# Editing an antibody against a phosphotyrosine protein phosphatase I domain-containing protein

Target sequence: MKVLFICNQNQNRSKTAEELFKDRFETKSAGLYNERPVTEKELFWADAIIVMEDEQRSEIAKRFPKKYMQKRILSLGIPDIYHYNQAELIELLNSKINKLL

Starting antibody, each chain numbered sequentially: VH: EVQLQQSGAELVRPGALVKLSCKASGFTITNYEIHWVKQRPEQGLELIGWILPSFGRIIYDPKFQDKASITADTSSNTAYLQLSSLTSEDTAVYYCAREDSDFSLYWGQGTTLTVSS VL: DIKMTQSPSSMSASLGESVTITCKASRDIIYVLSWYQQKPWKSPKTLIYYSSRLADGVPSRFSGSGSGQDYSLTISSLESDDTATYYCLQGFDRLSTFGSGTKLELK

Modelled complex:
Amino acid sequence: MKVLFICNQNQNRSKTAEELFKDRFETKSAGLYNERPVTEKELFWADAIIVMEDEQRSEIAKRFPKKYMQKRILSLGIPDIYHYNQAELIELLNSKINKLL
Amino acid sequence: EVQLQQSGAELVRPGALVKLSCKASGFTITNYEIHWVKQRPEQGLELIGWILPSFGRIIYDPKFQDKASITADTSSNTAYLQLSSLTSEDTAVYYCAREDSDFSLYWGQGTTLTVSS
Amino acid sequence: DIKMTQSPSSMSASLGESVTITCKASRDIIYVLSWYQQKPWKSPKTLIYYSSRLADGVPSRFSGSGSGQDYSLTISSLESDDTATYYCLQGFDRLSTFGSGTKLELK
């Protein structure tokens, strides 16, 4: 299964998730508000799109309305307060992904 | 406006089967967990289970695994709770709720089920 | 299965006082805890989510705190409208579990 992880800057939450789950899924990550925002090609590649917050899901719907209607998009509800590979972030990601996928 | 509208009160006999509904408006249930919660008179809240329609994920509390069946119809934007082999212990208010990404629940108004001989 | 131990089961307090309700999880739930207020014959209402975040429209006299296994809800400057049952809920694992509830009555 091809999974695309998205947060705002693609530095901590989505980068951690990409690395953490690369042995279980084919993973990529992207940002919404960084220098190279997520592209329609990346959304097309994914079987599932995993955002960290509801606002990010809403933003994808605004930028890519057709892809939003076609894709499975889940929000993990993980706030922007964690560093890359922080132990608590890893526990939250594992718990939520094991629950949902 | 986000809303969960639950079906009306039910009065049923022991041994019967009932199917309760939870219709969503203002959002689509496809990518959300829809939870079912039981509350007996003057008792606390108990999770029955939940469904995530987009992945076909359904999870039950073990206490309800042989009692409850949770389904969803994405075309009608409605979740269902079916309860079988009803007894007086099933007399309760049943809530549906959407889990928001912040891990909180947005609640429907509840459906009162009365099981009486 | 994550067990939630909520205390006290009931309490009485006077207008203007401050009360604290506690929930203890059987394991670290990493702030994934919410608090609900339920009045008779009504659906539960969200007060606090993610341990300490105030839900929209909830007065600031409600506050949540805690980490790890230990969480609390504090209600300051009690008003008569605060008469209700309060529940915590952990959302960390596949099966959410509620605390047993705390009935709060104003004298």
């Amino acid at each position: 299964m091809k999974v695309l992880f998205i947060c705002n800057q693609n530095q901590n939450r989505s980068k951690t998730a990409e690395e953490l789950f690369k042995d279980r899924f084919e993973t990529k990550s992207a940002g919404l508000y960084n220098e190279r925002p997520v592209t329609e090609k990346e959304l097309f590649w994914a079987d599932a799109i995993i955002v960290m917050e509801d606002e990010q899901r809403s933003e994808i719907a605004k930028r890519f309305p057709k892809k939003y209607m076609q894709k499975r998009i889940l929000s993990l509800g993980i706030p922007d307060i964690y560093h890359y590979n922080q132990a608590e972030l890893i526990e939250l990601l594992n718990s939520k992904i094991n629950k949902l996928l | 406006e986000v809303q969960l509208q639950q079906s009306g009160a039910e009065l049923v006999r022991p041994g019967a089967l009932v199917k309760l509904s939870c219709k969503a408006s203002g959002f689509t249930i496809t990518n959300y967990e829809i939870h079912w919660v039981k509350q007996r008179p003057e008792q606390g809240l108990e999770l029955i289970g939940w469904i995530l329609p987009s992945f076909g994920r359904i999870i039950y509390d073990p206490k309800f695994q042989d009692k409850a069946s949770i389904t969803a119809d994405t075309s009608s934007n409605t979740a269902y709770l079916q309860l079988s082999s009803l007894t007086s212990e099933d007399t309760a208010v049943y809530y549906c709720a959407r889990e928001d990404s912040d891990f909180s629940l947005y609640w429907g108004q509840g459906t009162t089920l009365t099981v009486s001989s | 299965d994550i067990k939630m131990t909520q205390s006290p089961s009931s309490m009485s307090a006077s207008l203007g006082e401050s009360v604290t309700i506690t929930c203890k999880a059987s394991r670290d739930i990493i702030y994934v805890l919410s608090w609900y207020q339920q009045k008779p014959w009504k659906s539960p209402k969200t007060l606090i989510y993610y341990s300490s975040r105030l839900a929209d429209g909830v007065p600031s006299r409600f506050s949540g705190s805690g980490s790890g296994q230990d969480y609390s809800l504090t209600i300051s400057s009690l008003e008569s409208d605060d008469t209700a049952t309060y529940y915590c809920l952990q959302g960390f694992d596949r099966l959410s579990t509620f605390g047993s509830g705390t009935k709060l009555e104003l004298k």

All structures and binding outcomes here come from prediction, and none has been measured.

## 1. Heavy F55V

In the starting design, our first parent, heavy Phe55 in CDR-H2 lies against target Ala48, Arg72, Leu74 and Leu101. Valine is predicted to weaken binding sharply, so the parent stays. The variant has no reliable docked structure. Valine is probably too short to cover this largely hydrophobic patch.

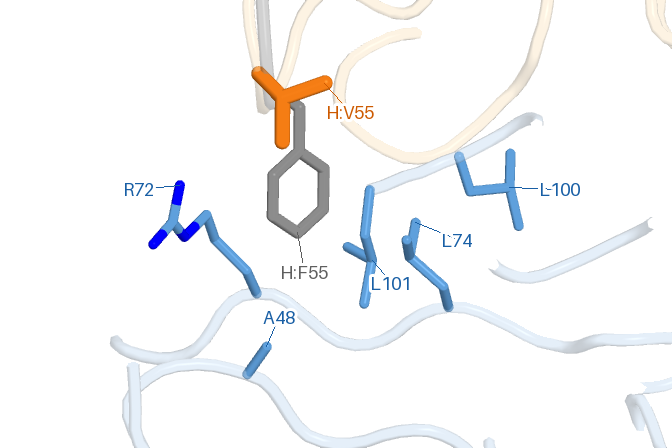
Heavy F55V overlaid on the parent's pose near target Ala48, Arg72, Leu74 and Leu101, with the old side chain gray, the new one orange and target residues blue. Throughout, dashed lines are the polar contacts of just the one model drawn; the description keeps to bonds found in a majority of the models.

## 2. Heavy F103Y + light F92R

Heavy Phe103 in CDR-H3 rests on target Gly77 and Lys96. Light Phe92 in CDR-L3 contacts target Leu92 and Ser95, hydrogen-bonding to the latter through its backbone. Predicted binding is much weaker, and the parent stays. No dependable pose emerges. Arginine may suit the leucine contact poorly, but the edits' effects cannot be separated.

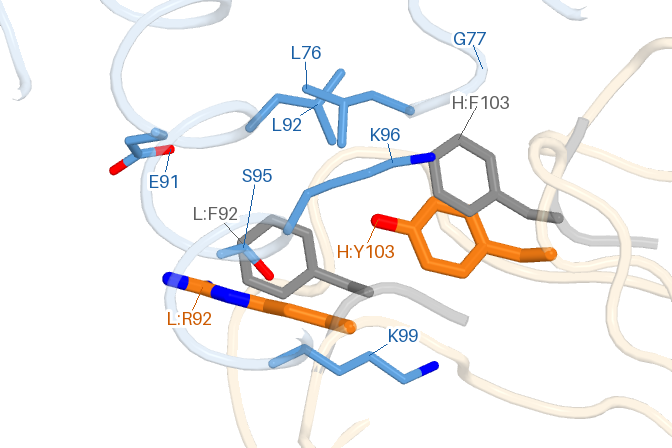
Heavy F103Y + light F92R near target Gly77, Leu92, Ser95 and Lys96.

## 3. Heavy L52I + heavy S101A

Heavy Leu52 touches target Leu74 and Leu100, while heavy Ser101 hydrogen-bonds to target Asp54 and lies against Ser75. The variant is a poorer predicted binder and is dropped. Its placement is uncertain. Isoleucine branches closer to the backbone and alanine lacks a hydroxyl, and either difference could matter here.

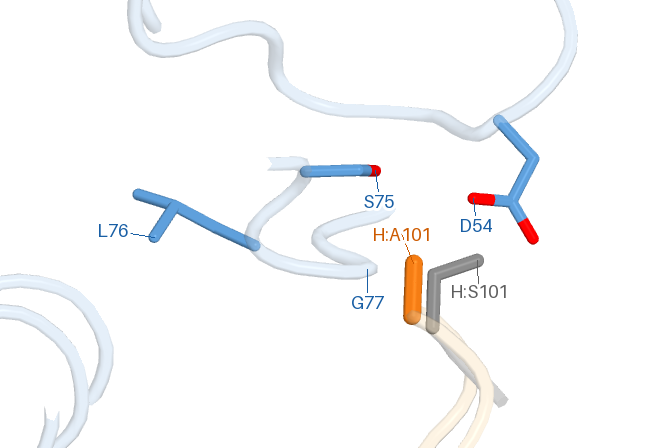
Heavy S101A near target Asp54 and Ser75.

## 4. Heavy D100Q + heavy F103Y

Heavy Asp100 has no stable target contact, and heavy Phe103 sits on target Gly77 and Lys96. Predicted binding is improved, making this the new parent.

Heavy Tyr103 keeps those contacts and adds a hydrogen bond to the target Leu76 backbone. Heavy Gln100 makes no lasting contact, while heavy Asn31 gains one with target Ile73. The added bond or the removed charge could be helping. Since tyrosine is tolerated here, light F92R becomes the likelier problem in variant 2.

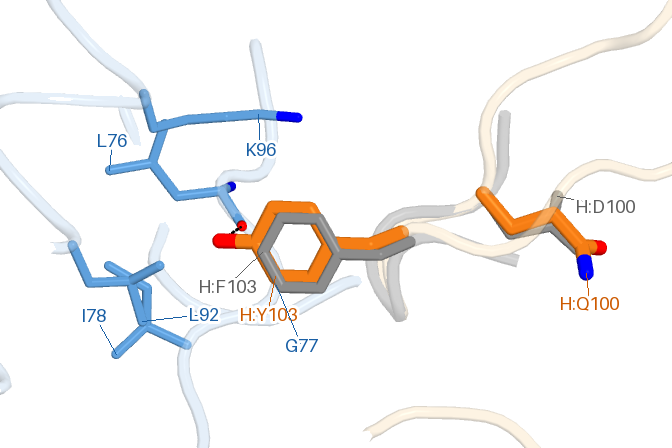
Heavy D100Q + heavy F103Y near target Leu76, Gly77 and Lys96.

## 5. Heavy R57S + heavy Y103L

Heavy Arg57 hydrogen-bonds to the target Lys99 backbone, and heavy Tyr103 engages target Leu76, Gly77 and Lys96. Predicted binding is greatly reduced, leaving the parent in place. The model cannot settle on a complex. Serine lacks arginine's reach and leucine has no polar group, so both side-chain hydrogen bonds are plausibly lost.

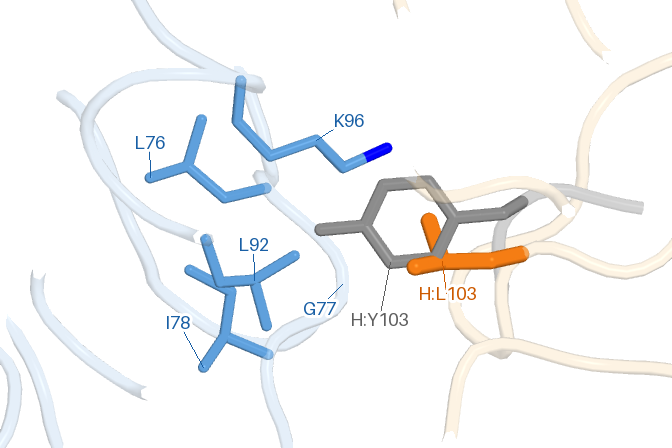
Heavy Y103L near target Leu76, Gly77 and Lys96.

## 6. Heavy N31E + heavy Y103A

Heavy Asn31 in CDR-H1 touches target Arg72 and Ile73, with hydrogen bonds to target Arg57 and the Ile73 backbone. Heavy Tyr103 still meets target Leu76, Gly77 and Lys96. The pair is predicted to weaken binding greatly and is discarded. There is no trustworthy pose to inspect, but neither new side chain can ordinarily donate a hydrogen bond, which may contribute.

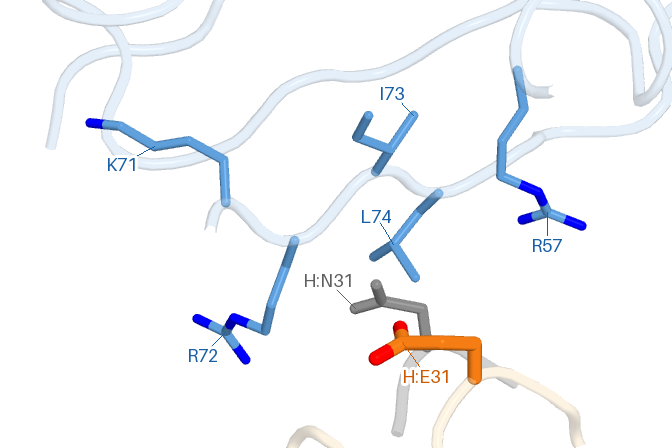
Heavy N31E near target Arg57, Arg72 and Ile73.

## 7. Heavy Y103N + light Y50R

Heavy Tyr103 bonds to the target Leu76 backbone and covers Gly77 and Lys96. Light Tyr50 in CDR-L2 lies on target Pro79 and hydrogen-bonds to Tyr82. Predicted binding is stronger, and both edits carry forward.

Heavy Asn103 hydrogen-bonds to target Lys96, and light Arg50 to the target Gly77 backbone. Heavy Arg57 gains contact with target Leu100, while heavy Glu99 loses its salt bridge to target Lys96. Polar contacts can apparently stand in for these aromatic ones, though neither edit can be credited alone.

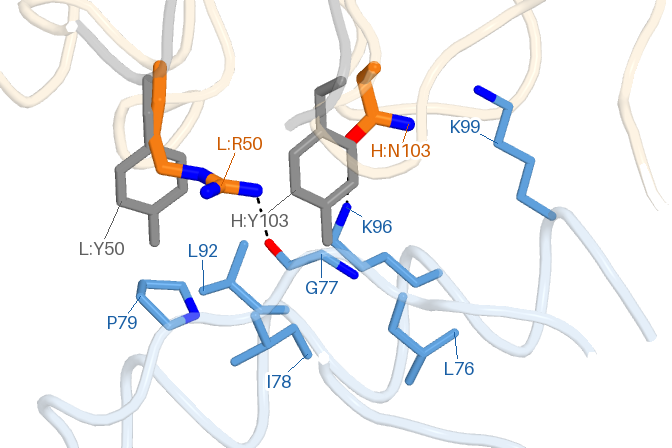
Heavy Y103N + light Y50R near target Gly77, Pro79 and Lys96.

## 8. Heavy N31S + heavy F55I

Heavy Asn31 touches target Arg72 and Ile73, and heavy Phe55 covers target Ala48, Arg72, Leu74 and Leu101. This is a far poorer predicted binder, so the parent stays. No credible binding arrangement is found. As in variant 1, a branched side chain seems a poor substitute for the ring, although the serine may share the blame.

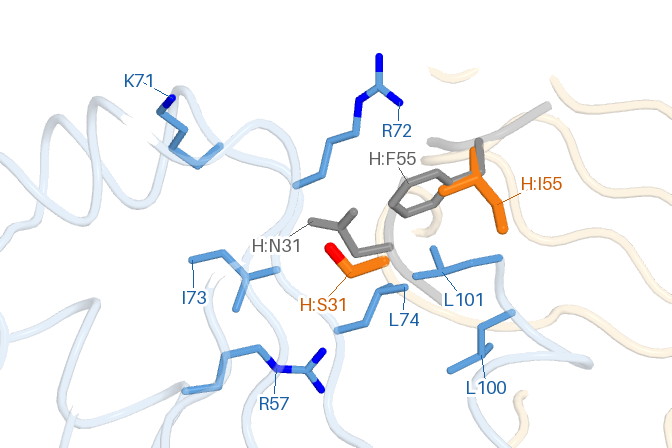
Heavy N31S + heavy F55I overlaid on the parent's pose near target Arg72, Ile73, Leu74 and Leu101.

## 9. Light I30M + light R50Y

Light Ile30 in CDR-L1 lies along target Glu88, Glu91 and Leu92, and light Arg50 bonds to the target Gly77 backbone. Predicted binding is reduced, and the parent is kept.

Light Met30 touches the same residues, and light Tyr50 regains target Pro79 and Tyr82. Heavy Ser101 trades its hydrogen bond to target Asp54 for simple contact and a backbone bond with target Gly77. These shifts do not clearly explain the decline.

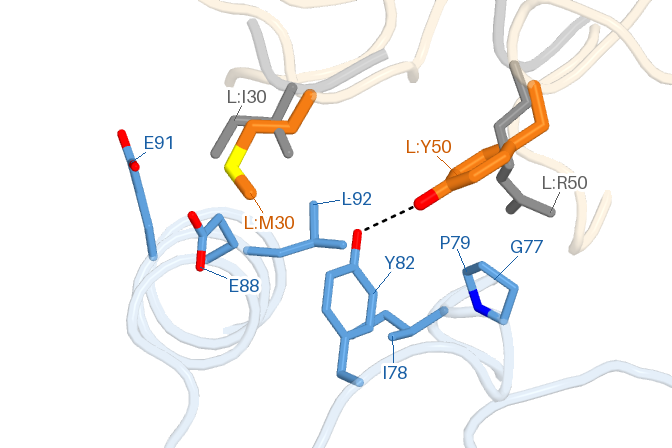
Light I30M + light R50Y near target Pro79, Tyr82, Glu88, Glu91 and Leu92.

## 10. Heavy D102G

Heavy Asp102 only grazes target Gly77. Glycine is predicted to strengthen binding, and the variant becomes the parent. Heavy Gly102 merely brushes target Leu76 and Lys96, and heavy Asn103 loses its bond to Lys96, so contacts do not explain the gain. Removing a charge with no partner, or freeing the loop's backbone, might.

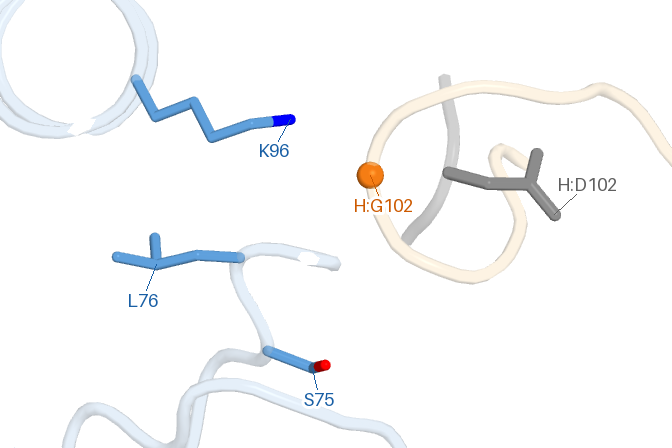
Heavy D102G near target Leu76 and Lys96.

## 11. Light R50V + light D93E

Light Arg50 now forms a salt bridge with target Glu53, while light Asp93 is only marginally near target Ser95 and Lys99. Predicted binding is much weaker, and neither edit is kept.

Light Val50 makes no consistent contact, light Glu93 skims target Lys99, and heavy Ser101 loses its bond to target Asp54. Valine's short, nonpolar side chain is a plausible cause, though it is not tested alone.

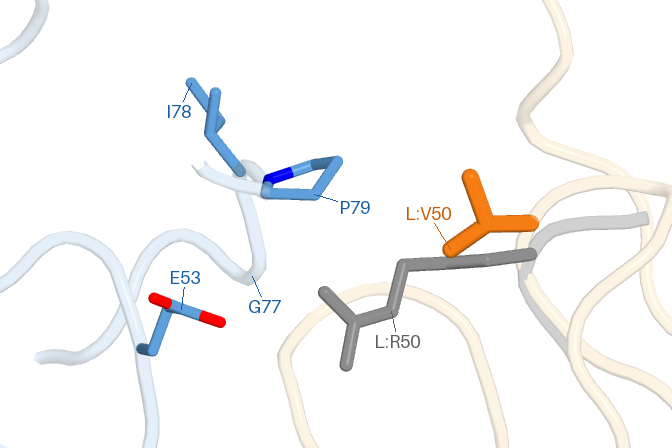
Light R50V near target Glu53, Gly77 and Pro79.

## 12. Heavy S101A + light R50Y

Heavy Ser101 hydrogen-bonds to target Asp54 and, backbone to backbone, to Gly77. Light Arg50 pairs with target Glu53. The variant is a better predicted binder and takes over as parent.

Heavy Ala101 nestles against target Leu76 and Lys96, bonding to Lys96 through its backbone. Light Tyr50 recovers target Pro79 and Tyr82, and light Arg53 also reaches Pro79. Both edits appeared earlier in weaker predicted binders, so their value may depend on the remodelled CDR-H3, or their earlier companions may have been at fault.

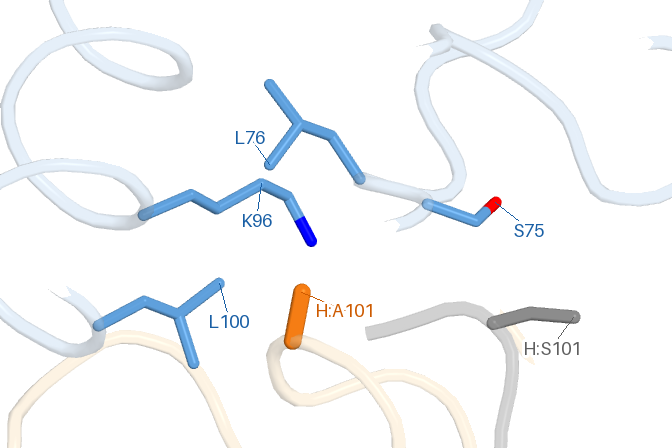
Heavy S101A near target Leu76 and Lys96, with the previous binder overlaid on the new pose.

## 13. Light Y50G + light R94F

Light Tyr50 engages target Pro79 and Tyr82, and light Arg94 lies against target Lys99. Predicted binding is sharply reduced, so the parent stands. The complex cannot be modelled with confidence. Glycine removes both ring and hydroxyl, while phenylalanine puts a rigid ring in place of a flexible, charged chain. Either could be costly.

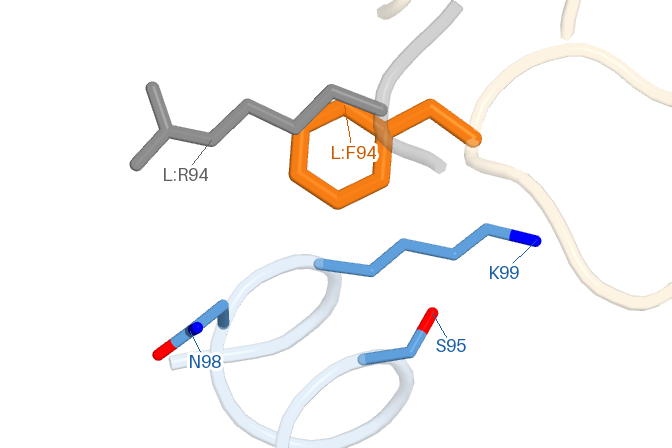
Light R94F near target Ser95, Asn98 and Lys99.

## 14. Heavy G102D + light F92Y

Heavy Gly102 scarcely meets target Lys99, and light Phe92 contacts target Ser95 with a backbone hydrogen bond. These edits are predicted to weaken binding greatly and are set aside.

Heavy Asp102 grazes target Gly77, and light Tyr92 keeps target Ser95 and adds Leu92. Heavy Arg57 loses a bond to the target Asn98 backbone, and light Arg53 leaves target Pro79. Given variant 10, the returning aspartate is a likely contributor.

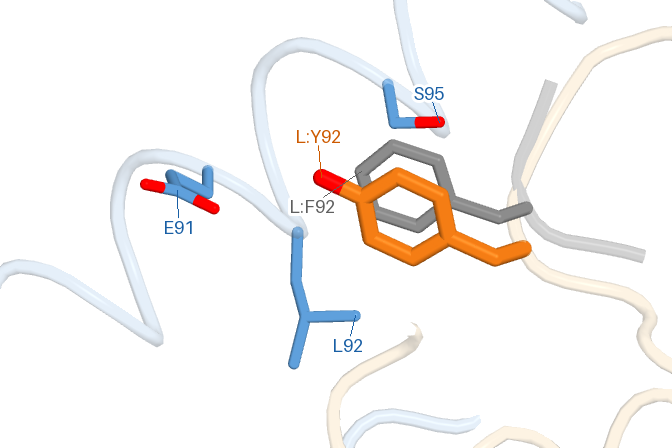
Light F92Y near target Leu92 and Ser95.

## 15. Heavy R57Q + light Y50F

Heavy Arg57 bonds to the backbone of target Asn98 and Lys99 and lies against Lys99 and Leu100. Light Tyr50 engages target Pro79 and Tyr82. The variant is a much poorer predicted binder, and the parent remains.

Heavy Gln57 just brushes target Leu100 and Leu101. Light Phe50 keeps target Pro79 but cannot hydrogen-bond to Tyr82, and heavy Glu33 loses its salt bridge to target Lys99. Polar losses on both chains probably add up.

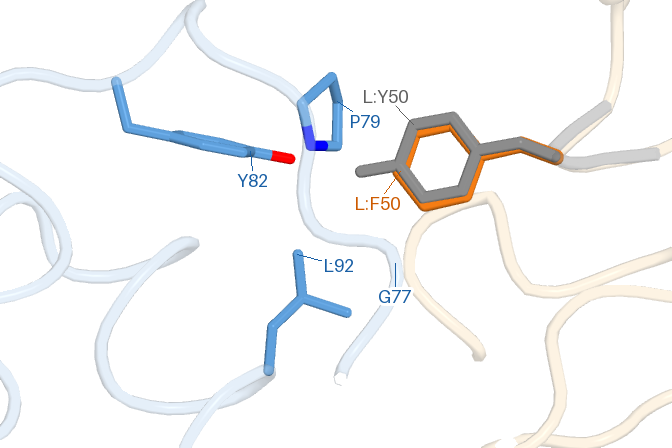
Light Y50F near target Pro79 and Tyr82.

## 16. Heavy N31K + light G91S

Heavy Asn31 touches target Arg72 and Ile73, and the light Gly91 backbone hydrogen-bonds to target Lys99. Predicted binding is weaker, so the parent is retained.

Heavy Lys31 bonds to target Arg57 and the backbone of Tyr68 and Lys71, but light Ser91 has no stable contact. In CDR-H2, heavy Leu52, Ser54 and Phe55 lose contacts with target Leu100, Arg72 and Met1, respectively. The losses seem to outweigh the new bonds.

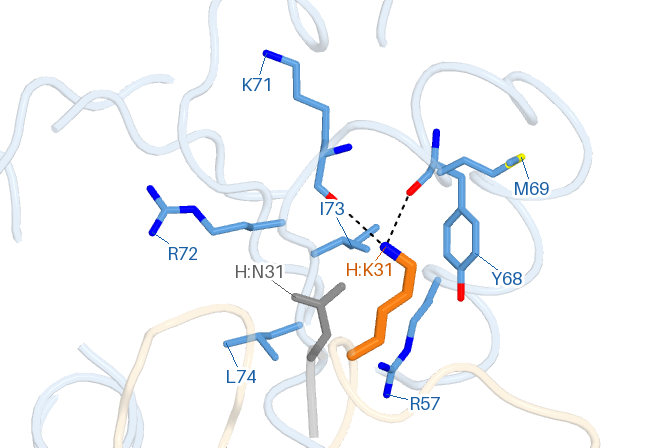
Heavy N31K near target Arg57, Tyr68, Lys71 and Ile73.

## What the predictions favor

The best design is variant 12, a far better predicted binder than the start, with a confidently modelled interface. It carries heavy D100Q + S101A + D102G + F103N, and light position 50 is tyrosine again.

Final sequences: VH: EVQLQQSGAELVRPGALVKLSCKASGFTITNYEIHWVKQRPEQGLELIGWILPSFGRIIYDPKFQDKASITADTSSNTAYLQLSSLTSEDTAVYYCAREQAGNSLYWGQGTTLTVSS VL: DIKMTQSPSSMSASLGESVTITCKASRDIIYVLSWYQQKPWKSPKTLIYYSSRLADGVPSRFSGSGSGQDYSLTISSLESDDTATYYCLQGFDRLSTFGSGTKLELK

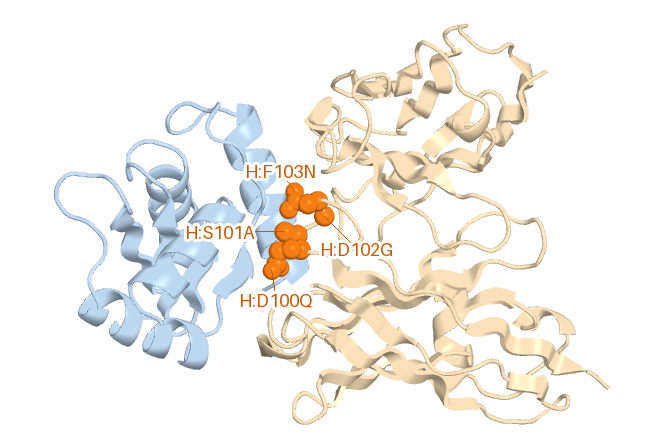
The final complex, with the target pale blue, the binder pale orange and side chains that differ from the start as orange spheres.

The predictions favor an aromatic ring at heavy 55, beside heavy Leu52, over the hydrophobic patch around target Leu74. Around target Lys99, they favor acidic heavy Glu33 and Glu99, the ring of heavy Trp50, a long hydrogen-bond donor in heavy Arg57, and light Gly91 and Arg94. Light Arg27, Ile30 and Phe92 supply charge and hydrophobic contact along the target helix from Glu88 to Ser95. Light 50 suits a large side chain that can hydrogen-bond, either tyrosine or arginine depending on context.

In CDR-H3, the favored residues at heavy 100 to 103 are uncharged, with small alanine and glycine next to target Leu76 and Lys96. The clearest things to avoid are valine at heavy 55 and aspartate at heavy 102, the only positions tested alone. Paired edits also caution against shortening heavy Arg57, replacing heavy Asn31 or removing the hydrogen-bonding group at light 50.